Target, a response regulator transcription factor from Burkholderiaceae (possibly one domain of it): MTSTSASTPLKVFLVEDSELIRKRLRKLVAAIDGVLVVGEAGDPATALAGIAEAAADVAIVDLHLAHGTGLDLLKALTLRALPVVPIVVTNDPAPEYRHECLAAGARHFFDKSTELDQVRRTIRGIVEARN
Starting binder, a minibinder of 79 residues: FRREMLRLLREAEEVARSDLSREEKIRRLLEIIRKAREVVARYRRKYREGEISDEEGEEVERISRIILRRQFELLYEVM

Backbone model:
């Protein structure tokens, strides 16, 4: 049985409150082979519910949201022990935010301006590790 | 602080509206964002060192989020 033609897509959830930025991130992520974008949210509470309901494998989380923070979401994901891999992608990569996000359960922390290639490579690596 | 950040936002808006090439717009916007982050870092240090009040520190955080978000919207629109 060949495994390459039957691979289950990696389910990715996007958490970003700017419609324009979210559209571009969706385009970037959806172009990755083996990925399905299963939901989007602009605030921590909606994101928490959506990640759980969609059974997302990966969540791309913006740190600064209109109605709370990505840090609040990370803490909630960890508290509920959801099996989602949180990747923070932020326009404000200050060292203290990096430290706090990683301590709260983020698996990765990337600069939204200069590290989009690293986001793509990380997600592709997760897809490949499943196969 | 606010005046510096607003100047950098206006500069980003001017670049985005210009007839520069897409690649040059991206380069210019990244440099503007770098400068804005440097201003934010400088005022965060001032807060840690007690040079500005808690209220002023909260304003630094509020304004930085608004302006950086808008600068990134301009960058991503060009990309």
């Amino acid at each position: 049985m060949t495994s390459t033609s039957a691979s289950t897509p990696l389910k990715v959830f996007l958490v970003e409150d700017s419609e324009l930025i979210r559209k571009r991130l969706r385009k970037l992520v959806a172009a990755i082979d083996g990925v399905l974008v299963v939901g989007e949210a602009g605030d921590p509470a909606t994101a928490l519910a959506g990640i759980a309901e969609a059974a997302a494998d990966v969540a791309i989380v913006d740190l600064h949201l209109a109605h709370g923070t990505g840090l609040d979401l990370l803490k909630a994901l960890t508290l509920r022990a959801l099996p989602v891999v949180p990747i923070v992608v932020t326009n404000d990569p200050a060292p203290e935010y990096r430290h706090e996000c990683l301590a709260a359960g983020a698996r990765h922390f990337f600069d939204k301006s200069t590290e989009l290639d690293q986001v793509r490579r990380t997600i592709r690596g997760i897809v490949e590790a499943r196969n | 602080f606010r005046r510096e950040m607003l100047r950098l936002l206006r500069e980003a808006e001017e670049v985005a509206r210009s007839d520069l090439s897409r690649e040059e717009k991206i380069r210019r916007l990244l440099e503007i964002i770098r400068k804005a982050r440097e201003v934010v870092a400088r005022y965060r240090r001032k807060y840690r060192e007690g040079e500005i009040s808690d209220e002023e520190g909260e304003e630094v955080e509020r304004i930085s989020r608004i302006i950086l978000r808008r600068q990134f919207e301009l960058l991503y629109e060009v990309m």

The modelled site on the target combined parts of helices (Leu20, Ile21, Arg24, Leu25, Glu96, Tyr97, Leu116), the strand residue Asp111, and loops carrying Asp17, Ser18, His64, Asn91 to Ala94, Lys112 and Ser113. It therefore offered greasy patches beside several acidic groups. The binder met it with its second and third helices. On helix 2, Leu30 lay against Ser113, Arg37 reached Asn91, Pro93, Asp111 and Ser113, and Arg44 paired with Asp92. On helix 3, Glu61, Arg65, Arg69, Phe72, Glu73, Tyr76 and Glu77 continued the contact, with Tyr76 resting among Ile21, Arg24, Leu25, Lys112 and Leu116. All structures, and all gains, losses and ties described here, are computational estimates, not measurements. Each candidate was compared with the working design, meaning the best design found up to that point.

The first candidate carried R65Y+R69H+F72L, all on helix 3. In the starting design Arg65 lay against the target's His64, Arg69 formed a salt bridge with Asp17 and touched Ser18, and Phe72 covered Asn91, Lys112 and Ser113. Once the three mutations were introduced, the interaction between binder and target was predicted to weaken greatly. No trustworthy placement of the new side chains emerged. Losing two positive charges near an acidic residue may have contributed, but the mutations came together and cannot be separated. The starting design remained the working design.

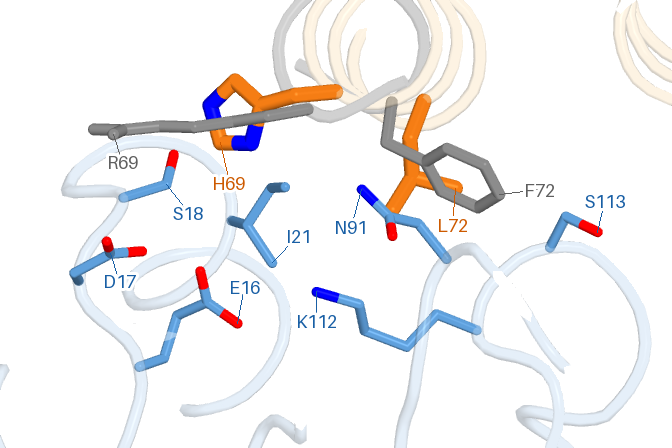
Close-up of F72L and R69H, with the old side chains in gray, the new ones in orange and target residues including Asp17, Ser18, Asn91 and Lys112 in blue. Here and below, any dashes link polar atoms that lie close in one sampled model; some don't hold up in repeat predictions, and the text doesn't count them.

The second candidate tested F72W alone, at the position where Phe72 rested on Asn91, Lys112 and Ser113. The predicted effect on affinity was strongly detrimental, and the working design was kept. The model gave no reliable contacts for Trp72. Tryptophan is aromatic like phenylalanine but larger, so the added bulk was perhaps hard to accommodate.

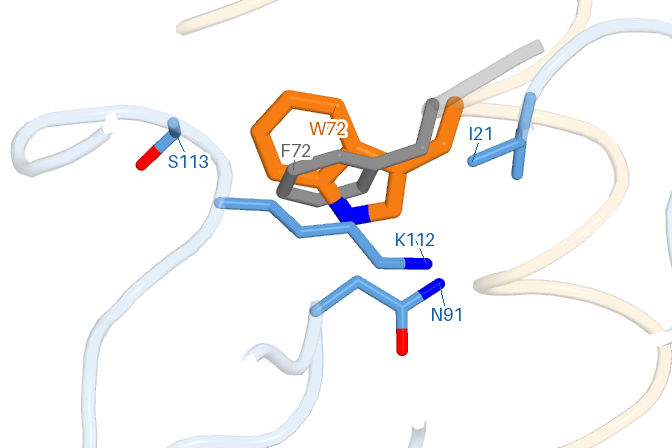
Close-up of F72W beside the target's Ile21, Asn91, Lys112 and Ser113.

The next candidate, R44N, changed helix 2, where Arg44 formed a salt bridge with the target's Asp92. Against the target, the R44N variant was predicted to perform far worse than the working design, which stood unchanged. Its binding arrangement could not be modelled with confidence. Asparagine is shorter and uncharged, so it could not have replaced the salt bridge, a plausible reason for the loss.

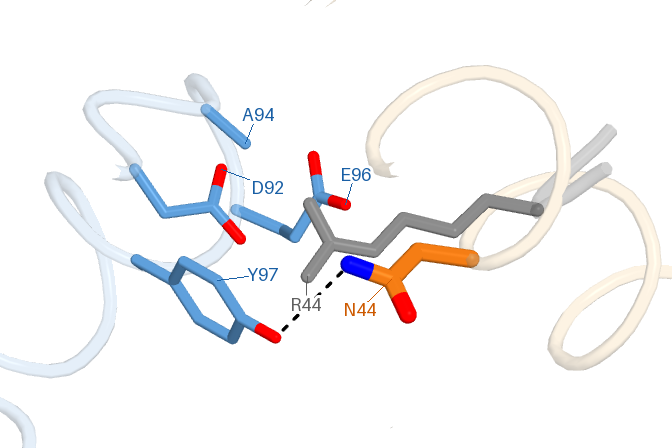
Close-up of R44N with the target's Asp92, Ala94, Glu96 and Tyr97.

R69L followed, at the helix 3 position where Arg69 paired with Asp17 and lay against Ser18. The binder with R69L was, by prediction, a much weaker hit than the working design and was set aside. Where Leu69 would sit remained uncertain. Leucine carries no charge, and the likely cost was the salt bridge to Asp17.

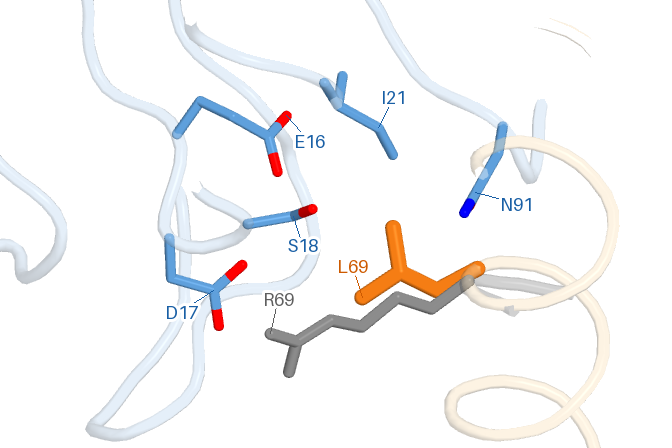
Close-up of R69L, laid onto the earlier design's pose, near the target's Glu16, Asp17, Ser18, Ile21 and Asn91.

Another candidate combined R44W+F72H+E77Q. Arg44 held Asp92, Phe72 covered Asn91, Lys112 and Ser113, and Glu77, near the end of helix 3, lay on Leu20. Grafting these mutations onto the working design was predicted to loosen its grip on the target severely, so none was carried forward. The modelled interface was too uncertain to read. Removing the charge that faced Asp92 may have hurt, though the share of each mutation is unknown.

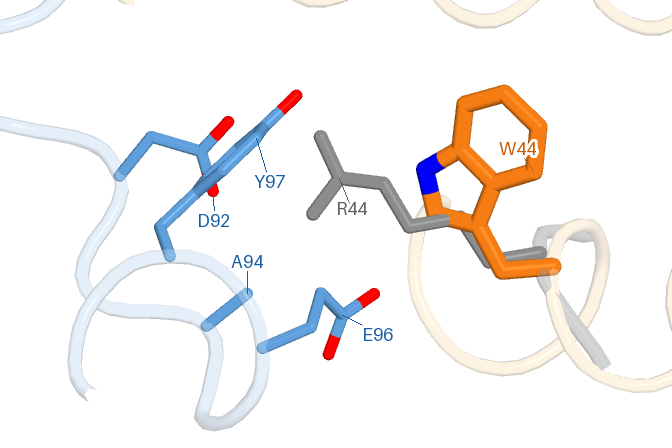
Close-up of R44W, laid onto the earlier design's pose, with the target's Asp92, Ala94, Glu96 and Tyr97.

R65K came next, at the helix 3 position where Arg65 rested on the target's His64. Once R65K was introduced, the interaction between binder and target was predicted to strengthen, and the mutation was carried into the working design. Lys65 stayed against His64 and added a hydrogen bond to the backbone of the target's Leu65, while Arg37 lost its hydrogen bond to Ser113. The positive charge was kept, and the new backbone bond may account for the gain.

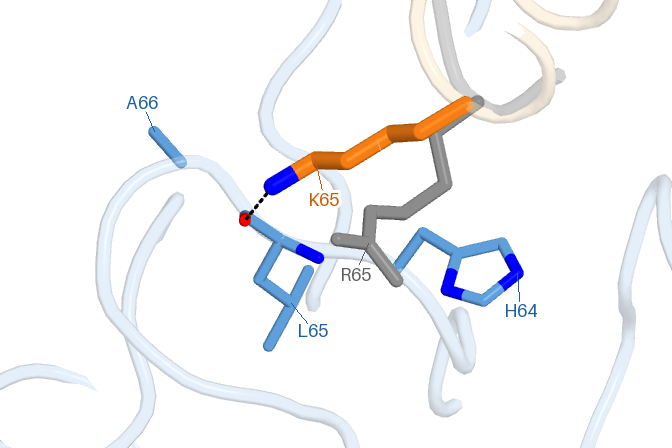
Close-up of R65K with the target's His64, Leu65 and Ala66.

F72W was then tried again, now with Lys65 in place. Phe72 still covered Asn91, Lys112 and Ser113. The effect on affinity was again computed as strongly detrimental, and Phe72 was retained. As before, the tryptophan could not be placed dependably. The size of the side chain remains the simplest suspect, since aromatic character was preserved.

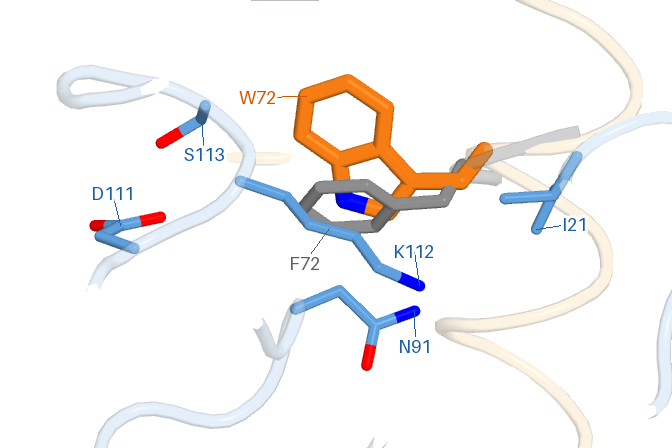
Close-up of F72W in the design carrying Lys65, with the target's Ile21, Asn91, Asp111, Lys112 and Ser113.

The following candidate, E73D, altered a helix 3 residue that made a hydrogen bond to Ser18 and rested on Ser18 and Ile21. Against the target, the E73D variant was predicted to perform far worse than the working design, and Glu73 stayed. No firm contacts could be assigned to Asp73. Aspartate has the same charge but is one carbon shorter, so reach is the likely difficulty.

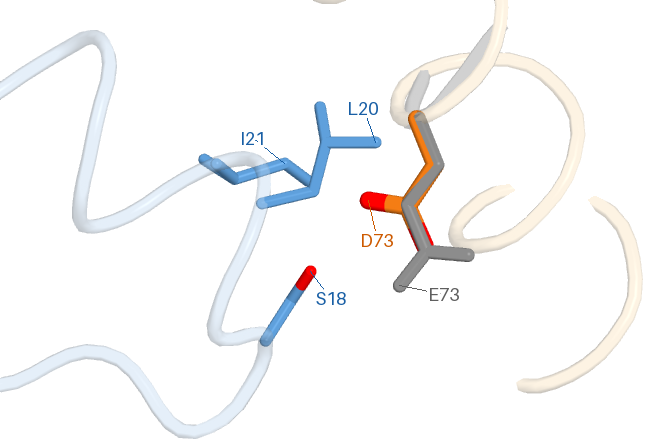
Close-up of E73D, laid onto the earlier design's pose, with the target's Ser18, Leu20 and Ile21.

A further candidate joined R37H+R69K+F72V. Arg37, on helix 2, bonded to the backbone of Asn91, lay on Pro93 and formed a salt bridge with Asp111. Arg69 paired with Asp17 and touched Ser18, and Phe72 covered Asn91, Lys112 and Ser113. The binder with all three mutations was a stronger predicted hit than the working design, and all three were carried forward. His37 kept its contacts with Asn91 and Pro93 but lost the salt bridge, and Lys69 kept its pairing with Asp17. Val72 touched Ile21, Asn91 and Lys112. Elsewhere, the binder's Ile33 gained contact with Ser113 and Tyr76 lost its contact with Leu25. The mutations preserved much of the original chemistry, but the source of the gain cannot be assigned to any one of them.

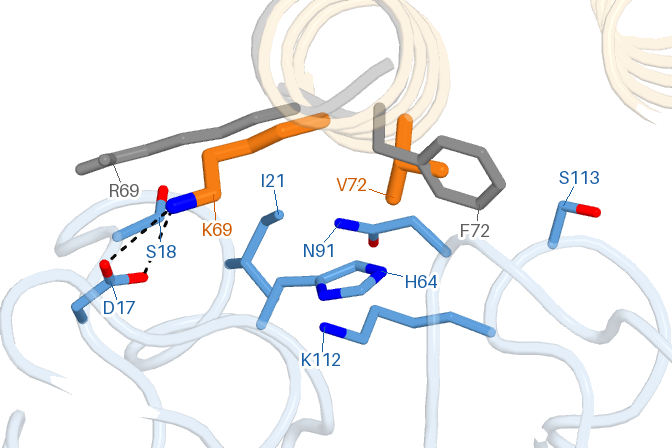
Close-up of R69K and F72V with target residues including Asp17, Ile21, Asn91 and Lys112.

E73Y returned to the glutamate that bonded to Ser18 and rested on Ile21. Grafting E73Y onto the working design was predicted to loosen its grip on the target greatly, and the mutation was dropped. The position of Tyr73 could not be resolved with any assurance. Tyrosine is bulkier and lacks the negative charge, and either difference might have been at fault.

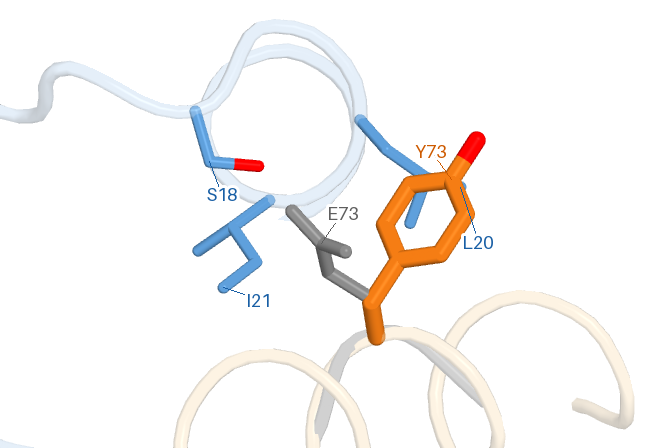
Close-up of E73Y, laid onto the earlier design's pose, with the target's Ser18, Leu20 and Ile21.

E77Y changed the residue near the end of helix 3 whose recorded contact was with Leu20. Once E77Y was introduced, the interaction between binder and target was predicted to persist essentially unaltered, and the working design kept Glu77. Tyr77 also lay against Leu20. Its large aromatic ring probably preserved this contact despite the lost charge.

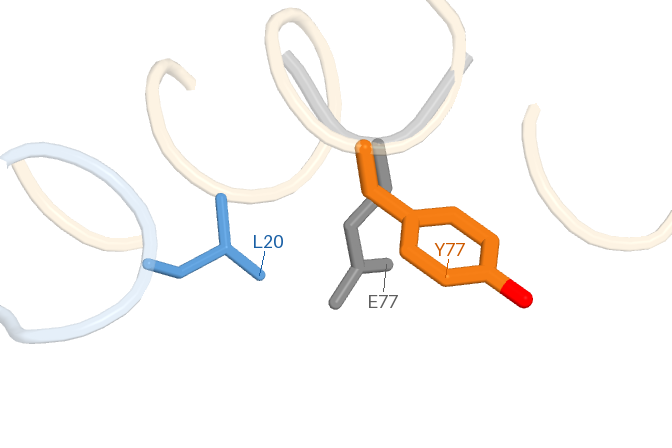
Close-up of E77Y against the target's Leu20.

E77Q was tested at the same place, again replacing the glutamate that lay on Leu20. The expected effect on affinity was strongly detrimental, and Glu77 remained. The model offered no dependable contact for Gln77. Glutamine is close to glutamate in size but neutral. Because the neutral tyrosine was tolerated, loss of charge alone does not explain the result.

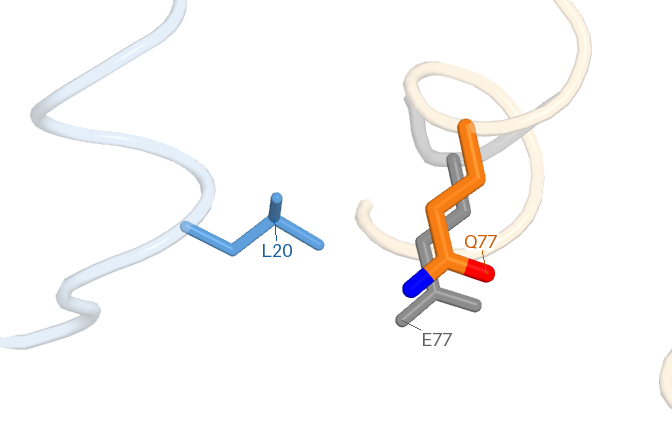
Close-up of E77Q beside the target's Leu20.

V72L then enlarged the helix 3 side chain that touched Ile21, Asn91 and Lys112. Against the target, the V72L variant was predicted to perform worse than the working design, a plain rather than a large loss, and Val72 was kept. Leu72 held all three contacts and added one with Ser113. The contacts thus give no reason for the decline, and they show that an extra contact need not bring a predicted gain.

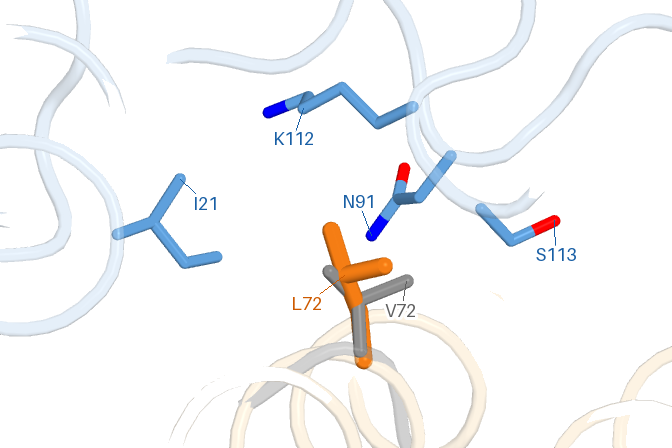
Close-up of V72L with the target's Ile21, Asn91, Lys112 and Ser113.

E77A cut the side chain facing Leu20 down to a methyl group. The binder with E77A was, in the computed comparison, a much weaker hit than the working design, and the mutation was rejected. No credible arrangement was obtained for the altered interface. Alanine has little surface with which to cover Leu20, which may explain the loss.

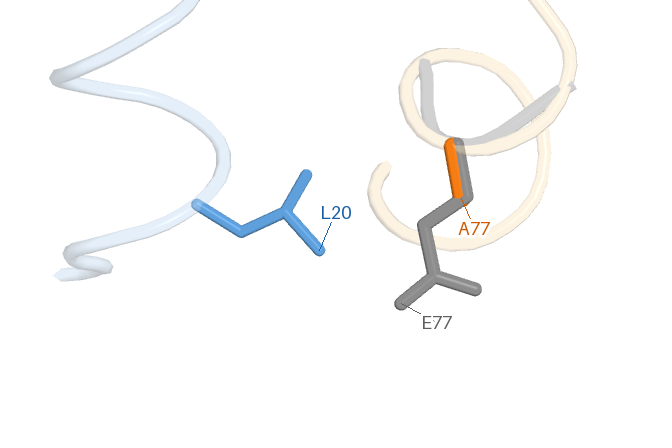
Close-up of E77A, laid onto the earlier design's pose, with the target's Leu20.

K69R exchanged one positive residue for another at the position where Lys69 formed its salt bridge with Asp17. Grafting K69R onto the working design was predicted to loosen its grip on the target substantially, and Lys69 stayed. The contacts of Arg69 could not be established in this setting. Arginine had served in the starting design, so charge does not account for the result. The surroundings had changed since then, but the contacts do not show why that mattered.

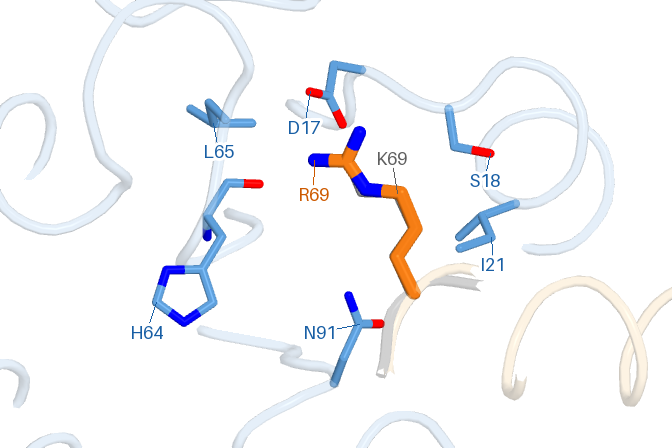
Close-up of K69R, laid onto the earlier design's pose, with target residues including Asp17, Ser18, His64 and Asn91.

L30K replaced a greasy helix 2 residue that lay against Ser113 with a charged one. Once L30K was introduced, the interaction between binder and target was predicted to strengthen, and Lys30 joined the working design. Lys30 made only marginal contact with Ser113. The binder's Leu68 gained contact with Asn91, while Lys65 lost its hydrogen bond to the backbone of the target's Leu65. Lysine may simply suit a position with so little burial against the target, but these mixed changes do not settle the matter.

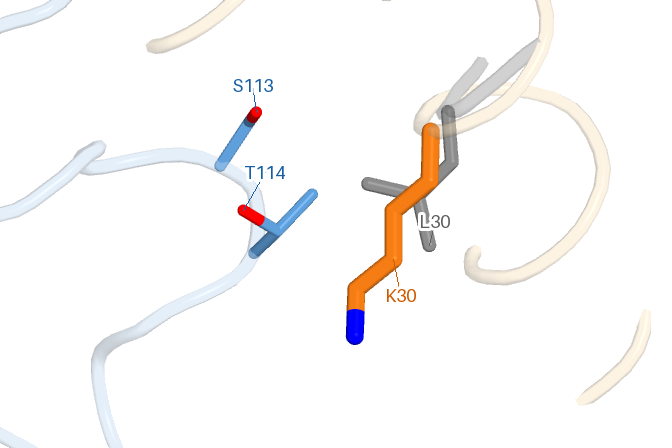
Close-up of L30K with the target's Ser113 and Thr114.

E73D was examined once more, now with Lys30 present. Glu73 bonded to Ser18 and lay on Leu20 and Ile21. The modelled effect on affinity was strongly detrimental, and Glu73 was retained. This time the contacts could be read: Asp73 kept only a faint touch on all three residues. Glu61 also lost its hydrogen bond to Tyr97 and its proximity to Asp92, and Lys65 came away from His64. The shorter side chain again offers a reasonable explanation.

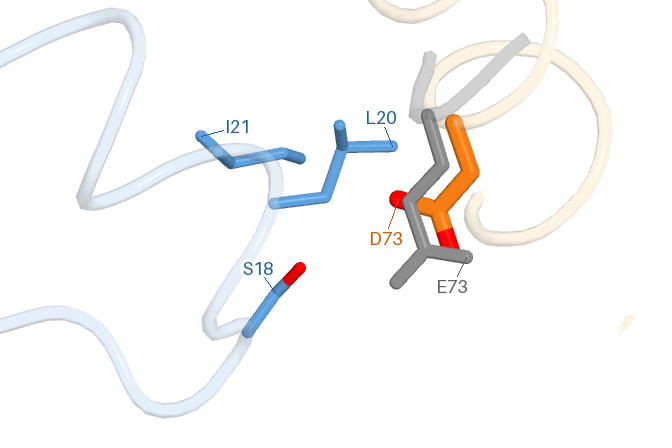
Close-up of E73D in the design carrying Lys30, with the target's Ser18, Leu20 and Ile21.

The next candidate combined E61P+L68M+E73D on helix 3. Glu61 bonded to Tyr97 while sitting near the like-charged Asp92, Leu68 lay on Asn91 and Asp92, and Glu73 held Ser18, Leu20 and Ile21. Against the target, this variant was predicted to perform far worse than the working design, and nothing was carried forward. Pro61 made no lasting contact, Met68 kept only Asp92, and Asp73 again touched its neighbors weakly. Arg48 lost its salt bridge with Glu96, and Val72 its contact with Ile21. Proline tends to disrupt helices, but E73D had already failed alone in the same background, so no separate cost can be given to E61P or L68M.

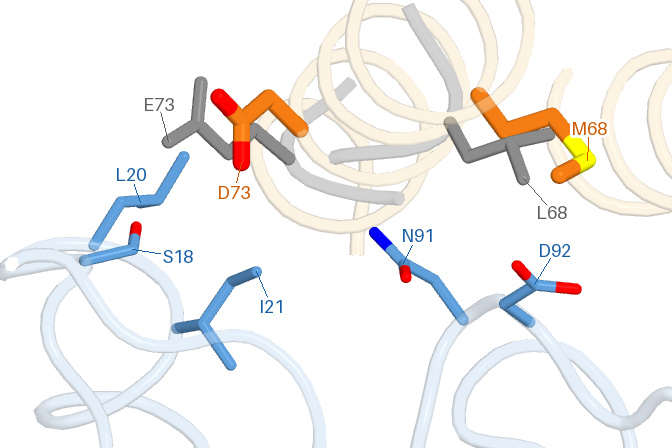
Close-up of E73D and L68M with the target's Ser18, Leu20, Ile21, Asn91 and Asp92.

E58R reversed a charge near the start of helix 3, where Glu58 had no lasting contact with the target. The binder with E58R was a stronger predicted hit than the working design, and the mutation was adopted. Arg58 made no lasting contact either, so the contacts do not explain the gain. A positive charge may suit a site with several acidic residues, but this is only a possibility.

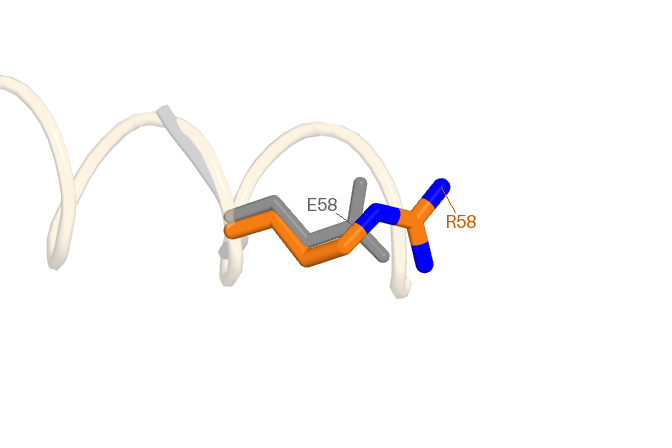
Close-up of E58R, where no target residue lies near enough to be drawn.

The design with E58R was the overall best. It carried L30K, R37H, E58R, R65K, R69K and F72V, and was predicted to be far stronger than the starting binder.

Final design: FRREMLRLLREAEEVARSDLSREEKIRRLKEIIRKAHEVVARYRRKYREGEISDEEGREVERISKIILKRQVELLYEVM

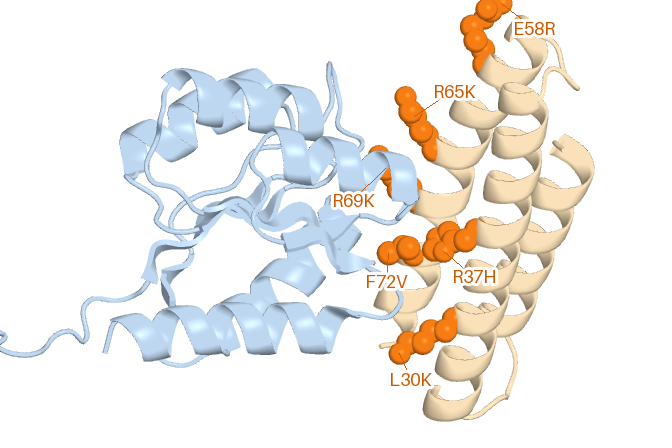
The whole final complex, with the target in pale blue, the binder in pale orange and the side chains that differ from the start shown as orange spheres.

Taken together, the predictions favor a binder whose third helix combines well-fitted greasy contacts with precisely placed charges. Position 73 gave the most consistent lesson: glutamate, reaching Ser18 and resting on Leu20 and Ile21, was favored over both the shorter aspartate and the bulky tyrosine. At position 72, facing Ile21, Asn91 and Lys112, valine was favored over leucine, and tryptophan should be avoided. Phenylalanine served in the early designs, but its exchange for valine was never isolated.

Near Asp17, position 69 calls for a positive side chain. Lysine is the safer choice in the final setting, where arginine was predicted to be much poorer, and leucine failed in the starting design. Position 65, beside His64, favored lysine over arginine. Position 77 needs a side chain that covers Leu20: glutamate and tyrosine were predicted to be equivalent, whereas glutamine and alanine were unfavorable.

On helix 2, arginine at position 44 should be kept opposite Asp92, since asparagine was predicted to cost much. Lysine at 30 was favored over leucine, and arginine at 58, on helix 3, over glutamate, although contacts explain neither preference well. His37, touching Asn91 and Pro93, arrived with two other mutations, so its own value is unknown. Tyr76, set among Ile21, Arg24, Leu25, Lys112 and Leu116, appears central to the modelled interface, and Arg48 pairs with Glu96, yet neither was varied. Both are reasonable to preserve, as are Glu61 and Leu68, whose replacements were tested only alongside the harmful E73D.